# Fitting an antibody Fv to a glutathione binding-like protein

A surface of helices and loops poses a mixed chemical problem: nonpolar groups need cover, while charged side chains and exposed backbone need partners to replace the water they lose. The target here is a glutathione binding-like protein from Chamaesiphon sp. VAR_48_metabat_403, possibly a single domain of it.

Target sequence: KLGDDGTLQDGYDLDRWMAFLTGDVHPAFCPFFMTARYSTDSSELTKQSIKEASYKLIDRVYQHLDRHLEGKDYVVGNRRTIADAYAFAMIRWGNSLPTGLVNYPNLDRFYHHWREDEGVKRAMEQQQIH

Starting Fv: VH: QVQLQESGPGLVAPSQSLSITCTVSGFSLEQYVDNWVRQPPGKGLEWLGMIGSKGNTYYNSALKSRLSISKDNSKSQVFLKMNSLHTDDTARYYCARIARPDRNYWGQGTTLTVSS VL: DIVLTQSPASLSASVGETVTITCRASGNIDYSLAWYQQKQGKSPQLLVYYTSKLADGVPSRFSGSGSGTQYSLKINSLQPDDFGSYYCQHMFITSTTFGGGTKLEIK

Backbone model:
Amino acid sequence: KLGDDGTLQDGYDLDRWMAFLTGDVHPAFCPFFMTARYSTDSSELTKQSIKEASYKLIDRVYQHLDRHLEGKDYVVGNRRTIADAYAFAMIRWGNSLPTGLVNYPNLDRFYHHWREDEGVKRAMEQQQIH
Amino acid sequence: QVQLQESGPGLVAPSQSLSITCTVSGFSLEQYVDNWVRQPPGKGLEWLGMIGSKGNTYYNSALKSRLSISKDNSKSQVFLKMNSLHTDDTARYYCARIARPDRNYWGQGTTLTVSS
Amino acid sequence: DIVLTQSPASLSASVGETVTITCRASGNIDYSLAWYQQKQGKSPQLLVYYTSKLADGVPSRFSGSGSGTQYSLKINSLQPDDFGSYYCQHMFITSTTFGGGTKLEIK
Repeated sequence: KLGDDGTLQDGYDLDRWMAFLTGDVHPAFCPFFMTARYSTDSSELTKQSIKEASYKLIDRVYQHLDRHLEGKDYVVGNRRTIADAYAFAMIRWGNSLPTGLVNYPNLDRFYHHWREDEGVKRAMEQQQIH
Repeated sequence: QVQLQESGPGLVAPSQSLSITCTVSGFSLEQYVDNWVRQPPGKGLEWLGMIGSKGNTYYNSALKSRLSISKDNSKSQVFLKMNSLHTDDTARYYCARIARPDRNYWGQGTTLTVSS
Repeated sequence: DIVLTQSPASLSASVGETVTITCRASGNIDYSLAWYQQKQGKSPQLLVYYTSKLADGVPSRFSGSGSGTQYSLKINSLQPDDFGSYYCQHMFITSTTFGGGTKLEIK
């Protein structure tokens, strides 16, 4: 198996990382952004408690992704895939955390690396326009 | 180069309030998190709380009812207030950035003595 | 809230010896554990972060390891400059906690 240049292993790895991003990372942020959906009580104390619980979920998935990106510019292999755009978007959400990306140095590096990429910039513009 | 410098009253009587200022140079408070840590004489480090880049505050749960952290971005200052002082609040008080190795900076600390 | 328990609380050793300090967390902290050194009268200095990564300028005779709830700092071939206090630290998104400290004294 080859793993680094668009091989079958890279296709399997892409499916795995896309599943992690969409199935684990995105849902970890849901209680953080959509707090009211997780309680019948609208008090600020309850909302804060739900956000604090979300930090545990986010930290778990962010630590996993951070460890994976150590020394890497790409999520899968050594070339750009759709996983990089998804990872960037979900890492960008981390800037809304109380401490931002301070605890996740590889996520922080990845974010600053990819924010200058033209494909990423175009995707961000399309999302903001609509 | 980053510097953090604490300034405070030095000596305060019990039941009064403490106010310590941390003056930061070398970067913007709007980009970074600031922490307060204290160390009683001969004892260990105790985290007191922090203020995030967006102004959210979080406190050591054991001390939360007595603490308030705030900042003034335009003056590059972070403030720690503590009410209802006891003699066991005697300690060296530090402001610090303790998140990442390239952003881990501590002030020299300022000593508070609580004594009648 | 995570509680960190360091052991031993104090330790005497000679120059050239190898020592190990441990830090146990009350719950899984997934490698989010740092070690600080504090010399008498000085501010704490970061030695190790994310369990095993050395901060810039830290000699390779320091090493960190661990997983889950059990973490260690190992100091090979102690030097005179290594004596002082050591603290483990866990940082979470909204909180930080320190272990109780280990005082390392020259024998």

Nothing here is tested at the bench; all structures and binding effects are computed predictions. The binder's heavy and light chain residues carry the prefixes H: and L:, and unprefixed residues are the target's. Numbering is sequential along each chain. The starting Fv, which has no reliable modelled position on the target, is the first working design.

## 1. L:Asp30→Gln

This mutation removes a negative charge from CDR-L1, whose contacts are undefined. The predicted outcome against the working design is a loss. The candidate also lacks a dependable pose, so contacts offer no explanation. L:Asp30 stays.

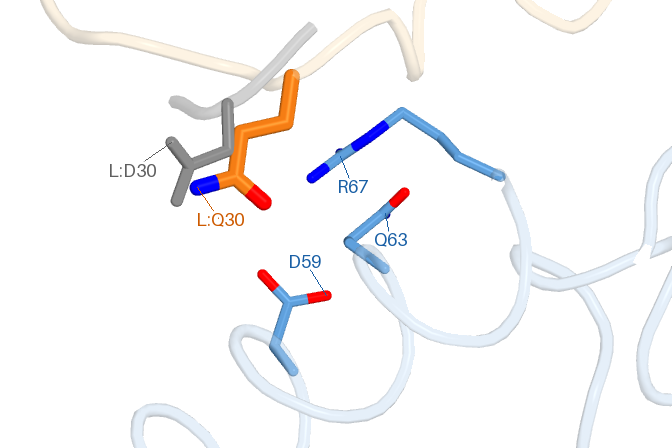
L:Asp30→Gln near Asp59, Gln63 and Arg67, with the old side chain gray, the new one orange and target residues blue. Dashes in these pictures mark polar contacts in a single prediction; only those that persist from model to model count as bonds in the text.

## 2. L:Phe92→Ile

A branched aliphatic side chain replaces a CDR-L3 ring with no assignable partners. Introducing it is predicted to lower binding. Placement remains uncertain, leaving the cause open, and L:Phe92 is kept.

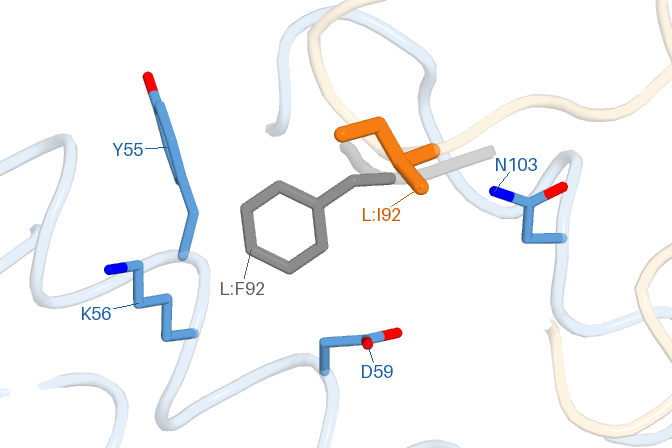
L:Phe92→Ile with Tyr55, Lys56, Asp59 and Asn103.

## 3. H:Gln31→Asn and H:Tyr58→Thr

Two side chains without established contacts shrink, in CDR-H1 and CDR-H2 respectively. The candidate's modelled association is strongly favored over that of the working design, which it replaces.

A defined pose emerges: H:Asn31 rests against Asn95, while H:Thr58 has no consistent partner. Reduced bulk may let the heavy chain settle, but neither mutation can be credited alone.

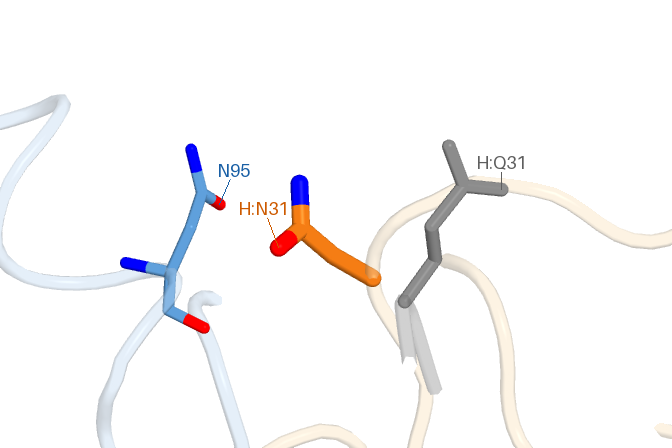
H:Gln31→Asn beside Asn95, with the old binder laid onto the new pose.

## 4. L:Thr96→Tyr

In CDR-L3, L:Thr96 makes no lasting contact with the target. The predicted affinity with tyrosine far exceeds that of the working design, and the mutation is carried forward.

L:Tyr96 lies against Thr99 and hydrogen-bonds to Asn103. The L:Met91 backbone loses its bond to Asn103, but new hydrogen bonds join the L:Phe92 backbone to Asn103, the L:Ile93 backbone to Thr99, and H:Asn56 to the Pro98 backbone. Tyrosine probably spans a gap that threonine cannot, offering both a ring for packing and a polar tip.

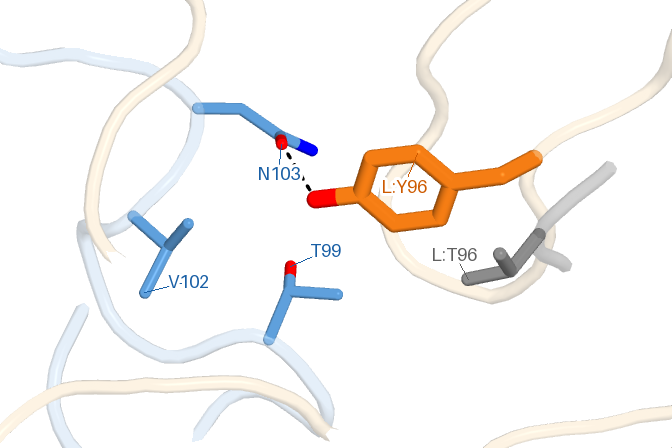
L:Thr96→Tyr with Thr99, Val102 and Asn103.

## 5. H:Asn56→Gln and L:Tyr50→Phe

H:Asn56 in CDR-H2 contacts Pro98 and hydrogen-bonds to its backbone. L:Tyr50 in CDR-L2 leans on Pro105 and hydrogen-bonds to Asp66 and the Asn103 backbone. With both mutations, binding is expected to decrease sharply.

The model can no longer place the binder reliably. Phenylalanine lacks the hydroxyl and glutamine shifts the amide outward, so either could disrupt polar anchoring. Neither is adopted.

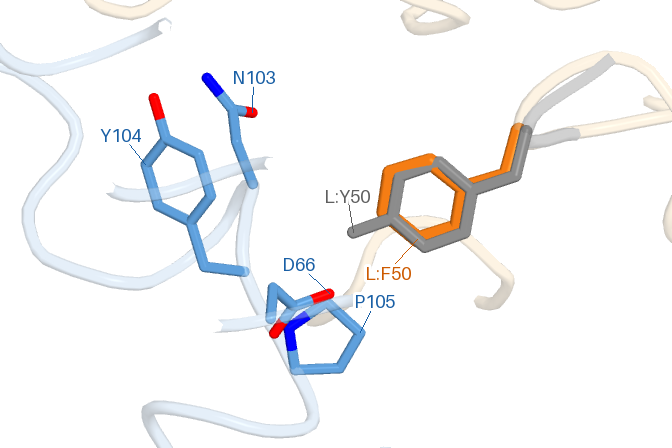
L:Tyr50→Phe with Asp66, Asn103, Tyr104 and Pro105, the variant laid onto the earlier design's pose.

## 6. L:Met91→Pro

L:Met91 in CDR-L3 only grazes Asn103. Proline makes predicted binding stronger, and this candidate becomes the working design.

Its own contact is equally faint, but L:Ile93 gains a backbone-to-backbone hydrogen bond with Thr99, while L:Tyr50 comes off Pro105. Proline restricts backbone rotation and may hold CDR-L3 in a shape that matches the target loop.

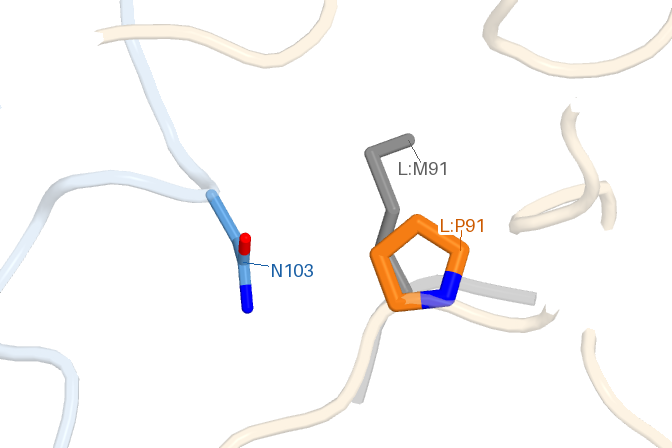
L:Met91→Pro beside Asn103.

## 7. H:Arg100→Tyr

H:Arg100 in CDR-H3 brushes Val102 and Pro105. The computed outcome for tyrosine is a large loss against the working design.

The new residue meets Asp108 and hydrogen-bonds to it, but H:Met50 loses Pro98, and the backbone-to-backbone bond between L:Ile93 and Thr99 disappears. The local gain seems to cost seating elsewhere. Arginine stays.

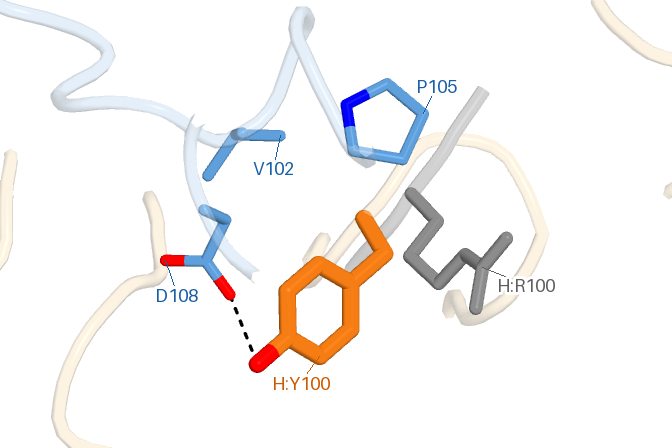
H:Arg100→Tyr with Val102, Pro105 and Asp108.

## 8. H:Tyr32→Leu and H:Ala99→Trp

These residues, in CDR-H1 and CDR-H3 respectively, both lie at the fringe of Val102. Introducing the pair is predicted to lower binding, so it is set aside.

Both replacements remain marginal to Val102. H:Asn31 gains contact with Leu101 and Val102 and a hydrogen bond to the Leu101 backbone, so the contacts do not explain the decline.

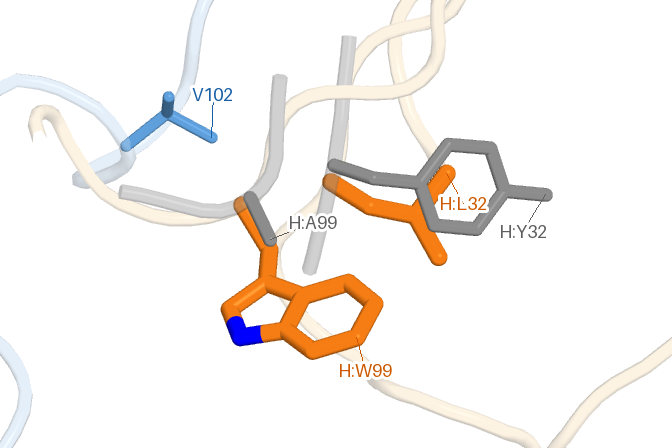
H:Tyr32→Leu and H:Ala99→Trp near Val102.

## 9. H:Ala99→Phe and L:Phe92→Lys

H:Ala99 skims Val102, whereas L:Phe92 covers Tyr55, Lys56 and Asp59 and bonds to Asn103 through its backbone. Modelled association is strongly disfavored relative to the working design, which stands.

H:Phe99 adds no real contact. L:Lys92 keeps the backbone bond but loses the helix packing, and L:Ile93 leaves Ile58. Losing the ring's broad face is a plausible cause, although the mutations are not separated.

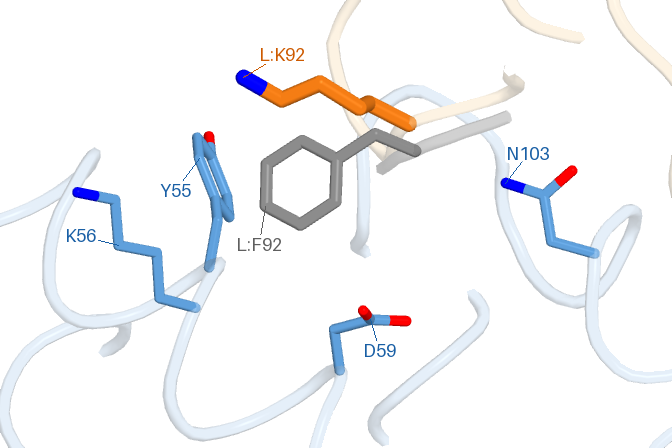
L:Phe92→Lys with Tyr55, Lys56, Asp59 and Asn103.

## 10. H:Pro101→Ile

H:Pro101 in CDR-H3 nestles against Asn103 and Pro105. The predicted affinity with isoleucine trails far behind that of the working design.

The Fv docks differently, with H:Ile101 against Tyr55, Ile58, Asp59, Leu97 and Tyr104, and its backbone bonded to Thr99. It occupies much of L:Ile93's patch, so these contacts replace an arrangement instead of adding to it. Proline, which may brace CDR-H3, is retained.

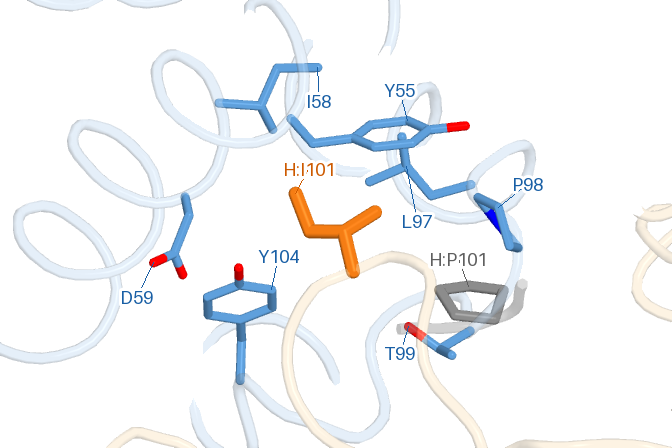
H:Pro101→Ile with Tyr55, Ile58, Asp59, Leu97, Pro98, Thr99 and Tyr104, the old binder laid onto the new pose.

## 11. L:Phe92→Ala and L:Ile93→Ser

L:Phe92 covers the Tyr55 helix. Its CDR-L3 neighbor L:Ile93 contacts Tyr55, Ile58, Asp59, Leu97 and Pro98, with backbone bonds to Thr99. With both shortened, binding is expected to fall steeply.

No trustworthy pose remains. Together the mutations probably strip away the main nonpolar anchor, and both are discarded.

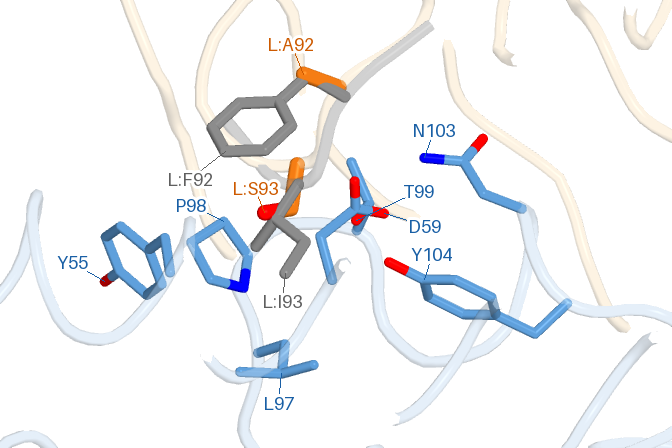
L:Phe92→Ala and L:Ile93→Ser with Tyr55, Asp59, Leu97, Pro98, Thr99 and Asn103, the variant laid onto the earlier design's pose.

## 12. H:Ala99→Tyr and L:Ser32→Tyr

H:Ala99 sits at the edge of Val102, and L:Ser32 in CDR-L1 hydrogen-bonds to Gln63. The pair makes predicted binding weaker and is not kept.

H:Tyr99 stays peripheral, L:Tyr32 trades the hydrogen bond for packing against Gln63, and H:Asn56 gains a bond to the Ser96 backbone. The lost bond may matter, but so may bulk at H:99, where all three aromatics tried accompany predicted losses, always with a second mutation.

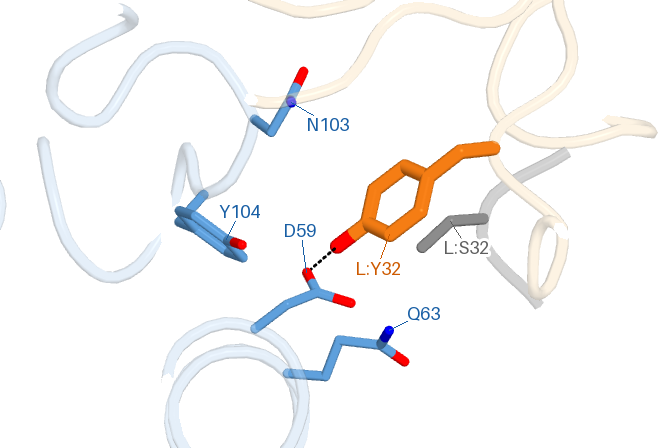
L:Ser32→Tyr with Asp59, Gln63, Asn103 and Tyr104.

## 13. H:Arg100→Val

A short, branched side chain replaces the arginine that skirts Val102 and Pro105. The predicted outcome is a large loss, leaving the working design unchanged.

Valine hardly reaches Val102. H:Ala99 now presses against that residue, but H:Asn31 loses its hydrogen bond to Asp108, H:Met50 leaves Pro98, and H:Pro101 leaves Asn103. As the tyrosine variant also suggests, arginine may help position the heavy chain.

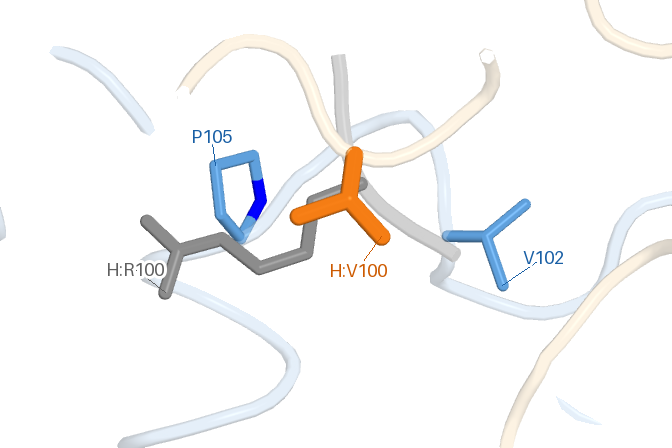
H:Arg100→Val with Val102 and Pro105.

## 14. H:Arg100→Ser and L:Thr94→Leu

H:Arg100 has only glancing contacts, while L:Thr94 in CDR-L3 rests on Tyr55 and Pro98. Introducing both mutations is predicted to lower binding greatly, and neither is carried forward.

H:Ser100 just grazes Val102, and L:Leu94 keeps Tyr55 but exchanges Pro98 for Glu52. L:Tyr31 gains packing against Arg67, as does L:Lys53 against Glu70. Meanwhile H:Met50 and H:Thr58 lose Pro98, and H:Pro101 loses Asn103. The Fv appears to tilt toward its light chain, which either mutation could cause.

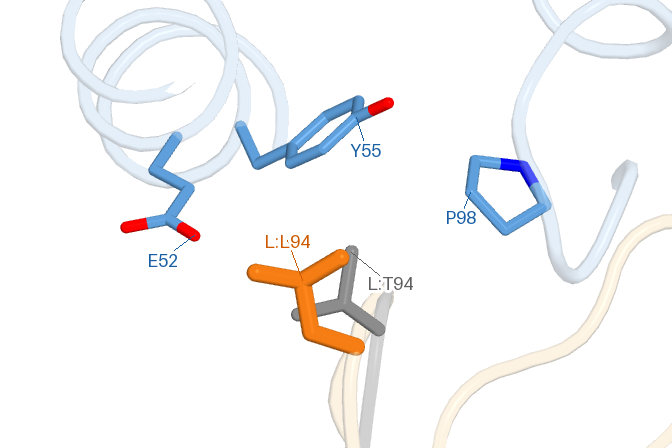
L:Thr94→Leu with Glu52, Tyr55 and Pro98.

## 15. H:Pro101→Ser

Serine replaces the ring lying against Asn103 and Pro105. Modelled association is strongly disfavored relative to the working design, so proline stays.

H:Ser101 holds Pro105 but not Asn103, and H:Met50 again loses Pro98. Since larger isoleucine and small, polar serine both fare poorly, proline's shape and rigidity probably matter.

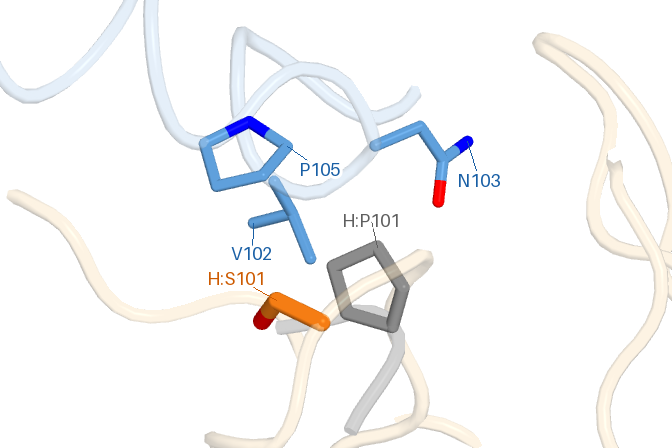
H:Pro101→Ser with Val102, Asn103 and Pro105.

## What the predictions favor

The best design overall is candidate 6, carrying H:Gln31→Asn, H:Tyr58→Thr, L:Thr96→Tyr and L:Met91→Pro. Its interface is modelled with confidence, and its predicted binding is far better than the start's.

Final Fv: VH: QVQLQESGPGLVAPSQSLSITCTVSGFSLENYVDNWVRQPPGKGLEWLGMIGSKGNTTYNSALKSRLSISKDNSKSQVFLKMNSLHTDDTARYYCARIARPDRNYWGQGTTLTVSS VL: DIVLTQSPASLSASVGETVTITCRASGNIDYSLAWYQQKQGKSPQLLVYYTSKLADGVPSRFSGSGSGTQYSLKINSLQPDDFGSYYCQHPFITSYTFGGGTKLEIK

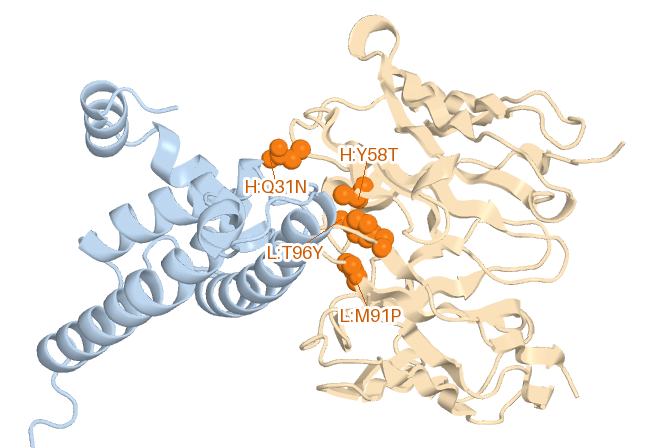
The whole final complex, with the target pale blue, the binder pale orange and side chains that differ from the start as orange spheres.

The predictions favor a CDR-L3 that bridges the Tyr55 helix and the loop from Leu97 to Asn103. That means an aromatic at L:92, a branched hydrophobe at L:93, compact threonine at L:94 and tyrosine at L:96 reaching Thr99 and Asn103. Proline at L:91 appears to support the backbone bonding.

On the heavy chain, H:Val33, H:Met50 and H:Thr58 together cover Pro98, Thr99 and Val102, while H:Pro101 fits against Asn103 and Pro105. Arginine is favored at H:100 despite its scant direct contact.

Around this core, the modelled interface matches polar groups. Salt bridges join L:Asp30 to Arg67 and L:Lys53 to Glu70, and hydrogen bonds link L:Ser32 to Gln63, L:Tyr50 to Arg67 and H:Asn31 to Asp108.

The predictions argue against trimming L:Phe92 and L:Ile93 together, replacing H:Arg100 or H:Pro101, and, less certainly, adding bulk at H:99 or altering H:Asn56 and L:Tyr50. They also warn against accepting a new local contact that loosens the hold on Pro98, Thr99 or Asn103.